# Recognition of a helical surface by a nanobody

Target, a coiled coil domain-containing protein from Methylomonas lenta: MCASVPTPFKIAAMLDLSEYTDAHQSLKPNNSKEHIMKTKNEYIEILATELKELSAEIDVLTEKADKASDLVKQSCVENIEGLRSKQAAAIEKMQELEESRGEAWEELKHTADSIWDELRTGLSAVAAKFK

Starting nanobody, numbered sequentially along its chain: QVQLVESGGGSVQAGGSLRLSCAASGYTDSINAMGWFRQAPGKEREGVAALITFAPLTYYADSVKGRFTVSLDNAKNTVYLQMNSLKPEDTALYYCAAGGRIRRRMLREESFDYWGQGTQVTVSA

Computed backbone of the complex, before any changes:
């Protein structure tokens, strides 16, 4: 049985992170890549916004699985556990991003993007079982 | 602004249990973490337990692991601290905390922006 997790407080919570902008401290003109990209705080805000939405969807799917027949419920258990594992990995990556300094956060973007992609893909796969 | 109101404190004999509650109200959309801190007389305030409000992640001080459980009821915007096997060393003023930041050291005060007034827990030998 997949238990409910706390549903997220909404997206506005991540705006409090915007005042911590490491990029301005380390980014005198010699790092032009940042002119195209969002600041660390904006990136974190975007990730947190989506993660809270994805987390809410996991909760919905968990509830649907809990109310489904034993056969459907059993077919979802591993997939939902996998989503919870990816959710935890995403939280850990956000913690890593939050604590990174200077331009180090840019090296973390590829791993973070991959984790969010895996969440989106996994969610779609589980949701398809209820269509 | 977020307001936090703690309740459930009291006096109990060692080995007993208490459950603290902390109701959050106001502009709670900005909250991604909630937790409990405590301050004994003459000591610095220390982190006890915390959780991420949208994920099944909890954090505990070593001194309370296995005895205390933090949980959240999102429908009521209320975080709880179930305290079992209480010891005289657990005597303190317990504060609820809430914030938007998600840091590796979730039991540090810097991770939290809003604080309650505290509820007293007294554990007699």
């Amino acid at each position: 049985m997949c238990a409910s997790v706390p549903t997220p407080f909404k997206i506005a919570a991540m705006l409090d992170l915007s005042e911590y902008t490491d990029a301005h401290q380390s980014l005198k003109p010699n790092n032009s890549k940042e002119h195209i990209m969002k600041t660390k705080n904006e990136y974190i805000e975007i990730l947190a916004t989506e993660l809270k939405e994805l987390s809410a969807e996991i909760d919905v799917l968990t509830e649907k699985a809990d109310k489904a027949s034993d056969l459907v419920k059993q077919s979802c258990v591993e997939n939902i556990e996998g989503l919870r594992s990816k959710q935890a990995a995403a939280i850990e990556k956000m913690q890593e991003l939050e604590e990174s300094r200077g331009e180090a956060w840019e090296e973390l973007k590829h791993t973070a993007d991959s984790i969010w992609d895996e969440l989106r893909t996994g969610l779609s796969a589980v949701a398809a079982k209820f269509k | 602004q977020v307001q936090l109101v703690e309740s459930g404190g009291g006096s109990v004999q060692a080995g007993g249990s208490l459950r603290l509650s902390c109701a959050a109200s106001g502009y709670t959309d900005s909250i991604n973490a909630m937790g409990w801190f405590r301050q004994a007389p003459g000591k610095e305030r220390e982190g006890v337990a915390a959780l991420i409000t949208f994920a099944p992640l909890t954090y505990y001080a070593d001194s309370v692991k296995g005895r205390f459980t933090v949980s959240l009821d999102n429908a009521k915007n209320t975080v709880y601290l179930q305290m079992n096997s209480l010891k005289p060393e657990d005597t303190a003023l317990y504060y609820c905390a809430a914030g938007g930041r998600i840091r590796r050291r979730m039991l540090r005060e810097e991770s939290f922006d809003y604080w309650g007034q505290g509820t007293q827990v007294t554990v007699s030998a």

The site lay on the target's helices. From the nanobody's CDR2 loop, Ile52, Phe54, Ala55 and Leu57 gathered around target Ile91, while Tyr59 hydrogen-bonded to target Gln95. The arginine-rich CDR3 met target Gln95, Glu98 and Glu99, and Asn32 of CDR1 hydrogen-bonded to target Lys52.

All structures here were predicted, and every binding outcome was computed from their interfaces rather than measured. Each step was compared with the parent, the best design up to that point.

## 1. I31M

Nanobody Ile31, in CDR1, had no steady contact with the target. Its substitution by methionine was predicted to be tolerated. The pose shifted, but the more flexible side chain found no partner either, and the parent was retained.

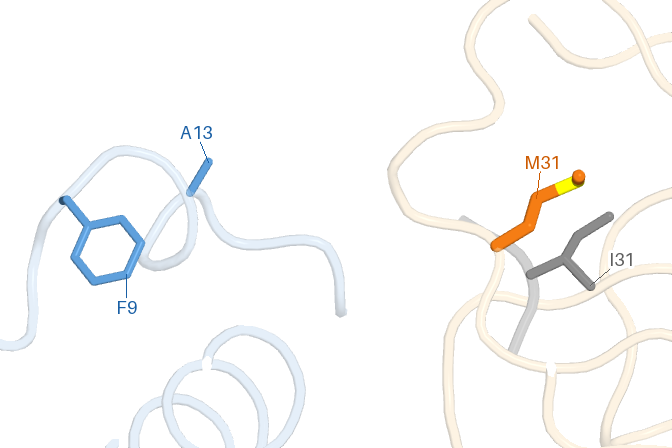
I31M near target Phe9 and Ala13, with the old side chain in gray, the new one in orange and target residues in blue. Dashes in these pictures mark polar contacts in a single prediction; the text follows the consensus of the predictions, so the two can differ.

## 2. S30D

Aspartate replaced Ser30, another CDR1 residue without a regular partner. Affinity was expected to stay about the same, so the parent stood. In a shifted pose, Asp30 grazed target Lys52, and nanobody Ala55 lost its packing on target Ile91. Although aspartate complements lysine in charge, the encounter was probably too glancing to help.

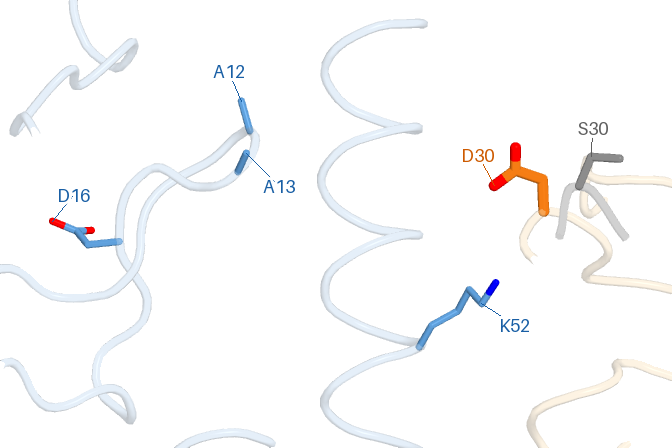
S30D with target Ala12, Ala13, Asp16 and Lys52.

## 3. T53R/D113L

Neither Thr53 in CDR2 nor Asp113 in CDR3 touched the target consistently. Changing them to arginine and leucine was predicted to be damaging, and the pair was dropped. No reliable pose emerged. Thr53 lies between two residues that packed on the target, so arginine may have disturbed their loop, but the two substitutions could not be judged separately.

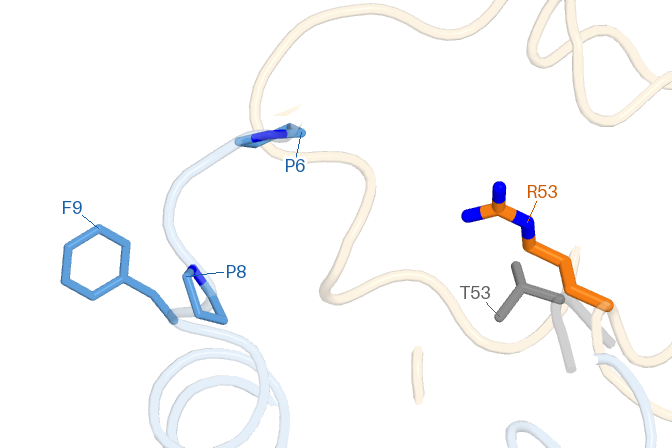
T53R with target Pro6, Pro8 and Phe9.

## 4. F54N/P56G

Nanobody Phe54 packed against target Leu51, Lys52 and Ile91, and its backbone hydrogen-bonded to Gln87. Nearby Pro56 only brushed target Arg84 and Gln87. Replacing the two with asparagine and glycine was expected to reduce affinity sharply.

The variant could not be placed with confidence and was discarded. Asparagine lacks the ring's broad nonpolar face, and glycine frees a backbone that proline restrains. Either change could have been responsible.

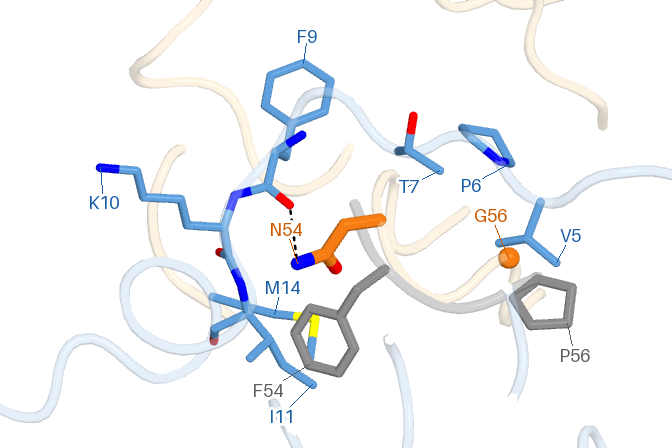
F54N/P56G with target residues including Pro6, Phe9, Ile11 and Met14.

## 5. P56Y

Here Pro56, with its light touch on target Arg84 and Gln87, became tyrosine. The substitution was predicted to be tolerated, though it did not displace the parent. The pose moved, and Tyr56 just reached target Asp59. Proline was apparently dispensable at this peripheral position, where one marginal contact replaced another.

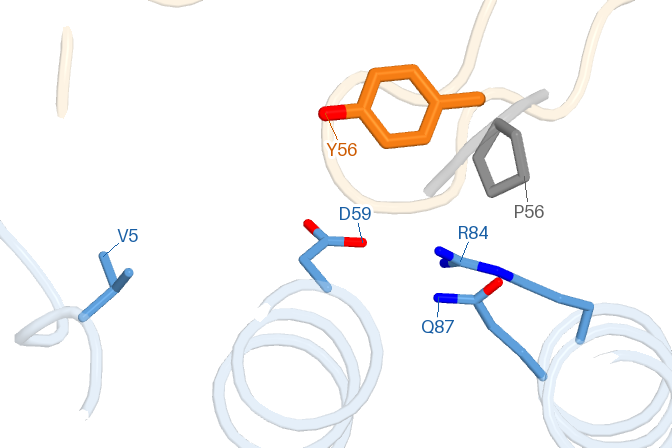
P56Y with target Val5, Asp59, Arg84 and Gln87.

## 6. T53D

Nanobody Thr53, which had no stable target contact, was changed to aspartate alone. This was expected to reduce affinity and was not kept. The binding geometry became uncertain. Since no contact was directly removed, the likelier cause was indirect: threonine may have helped shape CDR2.

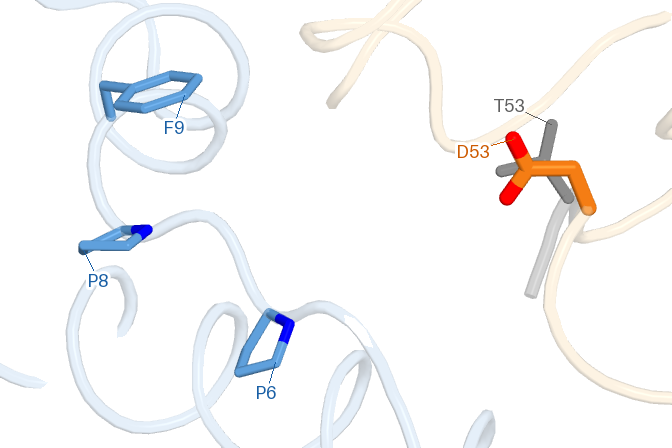
T53D with target Pro6, Pro8 and Phe9.

## 7. A55P

Ala55 of CDR2 rested against target Gln87 and Ile91. Proline in its place was predicted to be severely damaging, and the parent remained. There was no dependable model of the complex. Proline restricts backbone angles and removes an amide hydrogen, which may have distorted the turn that presented neighbouring Phe54.

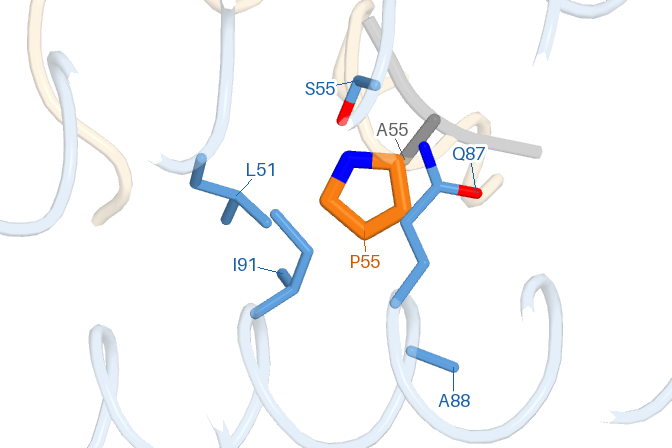
A55P laid onto the parent's pose, with target Leu51, Ser55, Gln87, Ala88 and Ile91.

## 8. Y27W/T28N

Tryptophan and asparagine replaced Tyr27 and Thr28, two CDR1 residues that did not engage the target. Little change in affinity was expected, and neither was carried forward. The new residues also stayed clear of the target, probably too distant for their chemistry to matter. Nanobody Ala55 again lost its packing on target Ile91, without evident cost.

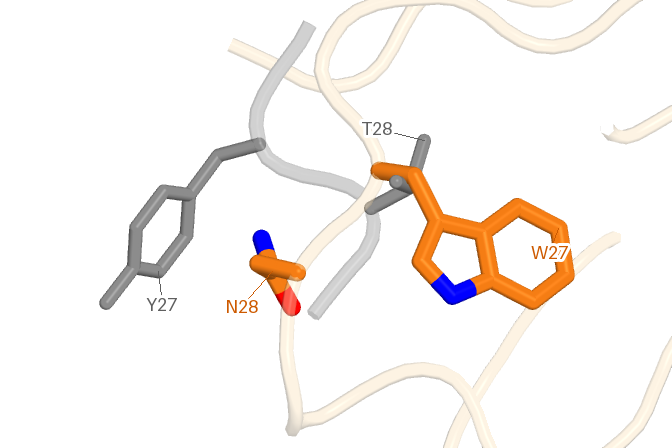
Y27W/T28N, with the parent laid onto the new pose and no target residue near enough to draw.

## 9. F54L/R104N

Leucine replaced Phe54, whose ring lay against target Leu51, Lys52 and Ile91. Asparagine replaced CDR3 Arg104, which packed on target Glu99. Together they were predicted to be highly damaging and were rejected.

No trustworthy pose was found. Leucine is nonpolar but may have filled the ring's place poorly, while asparagine removed a positive charge beside acidic residues. The pairing left the share of each unknown.

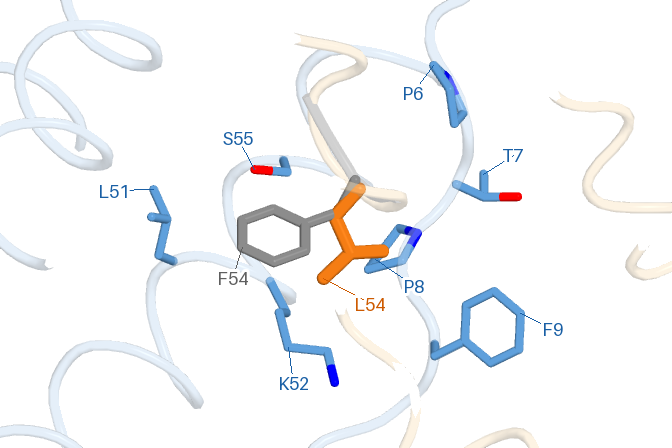
F54L laid onto the parent's pose, with target residues including Phe9, Leu51, Lys52 and Ser55.

## 10. T53F

Phenylalanine was placed at nanobody position 53, where threonine made no lasting target contact. The substitution was expected to reduce affinity, so threonine stayed. The pose was again unresolved. A nonpolar ring had served no better than a charged group, which suggested that the loop depended on threonine's compact, branched shape or its hydroxyl.

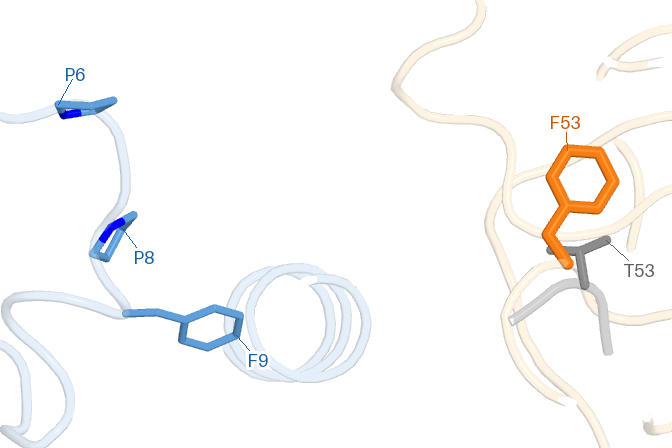
T53F with target Pro6, Pro8 and Phe9.

## 11. T53Y

The same noncontacting Thr53 next became tyrosine, a ring bearing a hydroxyl. It was predicted to be damaging and was set aside, with no convincing pose obtained. A hydroxyl so far from the backbone evidently did not stand in for threonine's. All the variants here fitted a structural role for Thr53, although none demonstrated it.

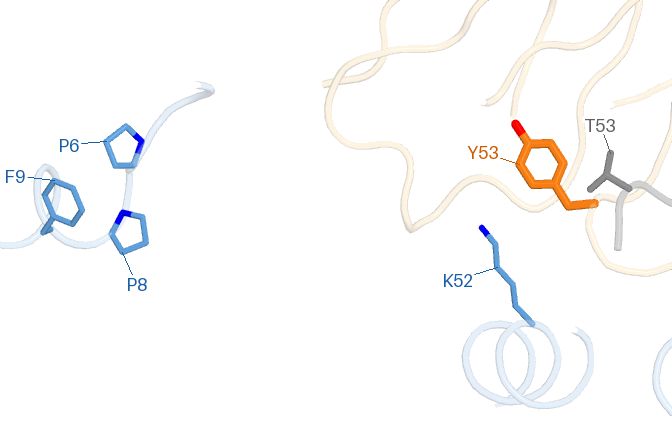
T53Y with target Pro6, Pro8, Phe9 and Lys52.

## 12. P56Y/M106E

Tyrosine again replaced Pro56, which skimmed target Arg84 and Gln87, while glutamate replaced CDR3 Met106, which lightly touched target Gln95. The combination was expected to reduce affinity and was not adopted.

In an altered pose, Tyr56 grazed target Asp59 and Arg84, and Glu106 had no steady partner. Nanobody Ile102 moved from target Gln95 to Ala48 and Met94. Nanobody Arg103 traded its backbone hydrogen bond to target Gln95 for a hydrogen bond to Asn41, and Arg101 lost its salt bridge to target Glu98.

Because P56Y alone had been tolerated, M106E or its combination with tyrosine was the likely cause. The added negative charge may have unsettled a basic loop facing an acidic surface.

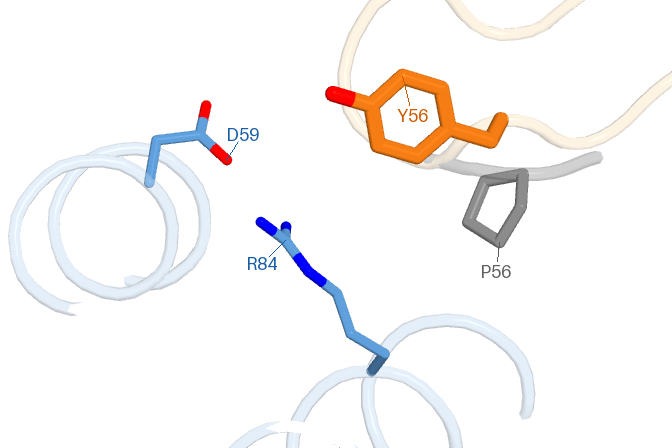
P56Y with target Asp59 and Arg84, the parent laid onto the new pose.

## 13. R104D

Nanobody Arg104 packed on target Glu99, and aspartate reversed its charge. The substitution was predicted to be tolerated, leaving the parent in place.

The pose shifted so that Asp104 made a backbone hydrogen bond to target Gln95, although its side chain lay near the like-charged Glu98. Nanobody Ile102 gained packing on target Met94 and a backbone hydrogen bond to Gln95, and Leu57 reached target Glu92. Meanwhile Phe54 left target Leu51 and Lys52, and Ala55 left Ile91. Gains and losses seem to have balanced. This tolerance also pointed toward F54L as the main liability in step 9, though asparagine itself was never tried alone at 104.

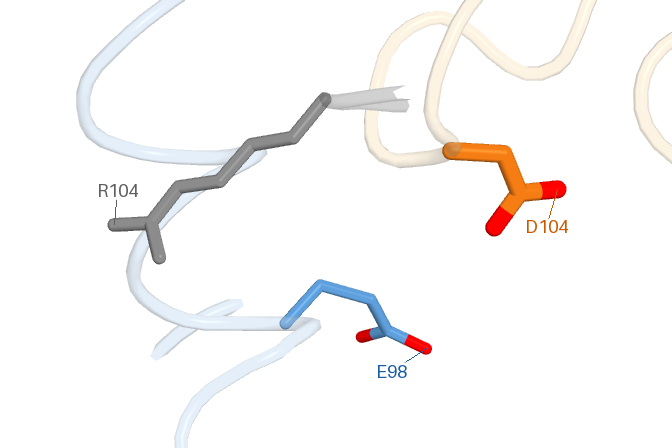
R104D with target Glu98, the parent laid onto the new pose.

## 14. S30W/F112Y

Tryptophan replaced Ser30 in CDR1, and tyrosine replaced Phe112 in CDR3. Neither original residue had a steady target contact. The pair was predicted to be advantageous, and this variant became the parent.

The pose shifted, yet neither new residue engaged the target consistently, so their contacts did not explain the gain. An effect on loop conformation was possible, but neither substitution could be credited alone.

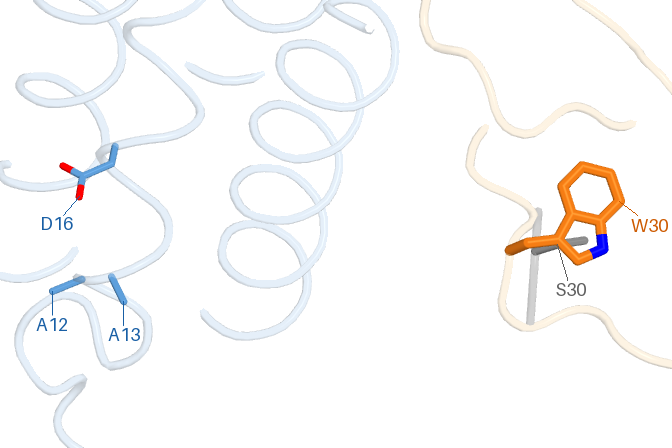
S30W with target Ala12, Ala13 and Asp16.

## 15. L57I

In the new parent, CDR2 Leu57 packed on target Ala88 and Ile91. Its substitution by isoleucine was expected to enhance affinity and was kept. Ile57 touched the same residues. Branching closer to the backbone may have improved the fit to this nonpolar patch or steadied the loop.

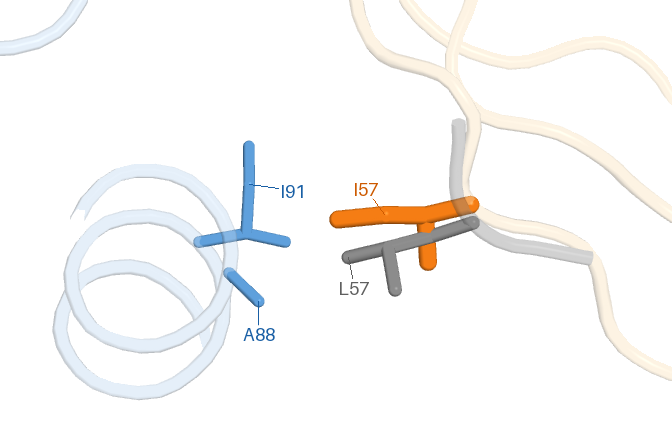
L57I with target Ala88 and Ile91.

## The resulting design

The best design carried S30W/L57I/F112Y and was predicted to bind far better than the starting nanobody, with a confidently modelled interface.

Final sequence: QVQLVESGGGSVQAGGSLRLSCAASGYTDWINAMGWFRQAPGKEREGVAALITFAPITYYADSVKGRFTVSLDNAKNTVYLQMNSLKPEDTALYYCAAGGRIRRRMLREESYDYWGQGTQVTVSA

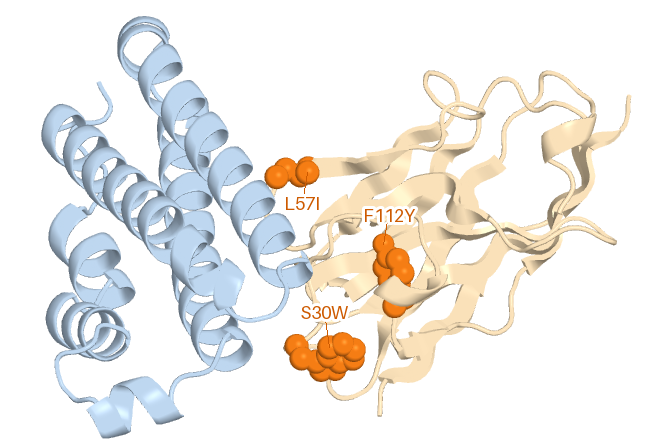
The whole final complex, with the target in pale blue, the nanobody in pale orange and the substituted side chains as orange spheres.

## What this target asks of a binder

The predictions favored nonpolar side chains around target Ile91, supplied by nanobody Ile52, Phe54 and Ile57. Phe54 also covered target Leu51 and Lys52 and hydrogen-bonded to Gln87 through its backbone. Isoleucine was preferred to leucine at 57, and the small Ala55 sat against target Gln87.

Polar contacts surrounded this core in the final model. Nanobody Asn32 hydrogen-bonded to target Lys52 and Arg101 to Asn41. Target Gln95 received packing from Ile102 and hydrogen bonds from Tyr59 and the Arg103 backbone. A basic CDR3 suited the acidic patch, with Arg101 and Arg103 forming salt bridges to target Glu98 and Arg104 to Glu99, although position 104 had tolerated aspartate. Trp30 and Tyr112 were favored as a pair, despite lacking steady contacts.

The predictions argued against proline at nanobody position 55 and against charged or aromatic replacements for Thr53. They also disfavored losing the Phe54 ring or placing an acid at 106, though those changes were seen only in combinations. Positions 27, 28, 31 and 56 accepted the substitutions tried there on their own or as the CDR1 pair, but offered no predicted gain.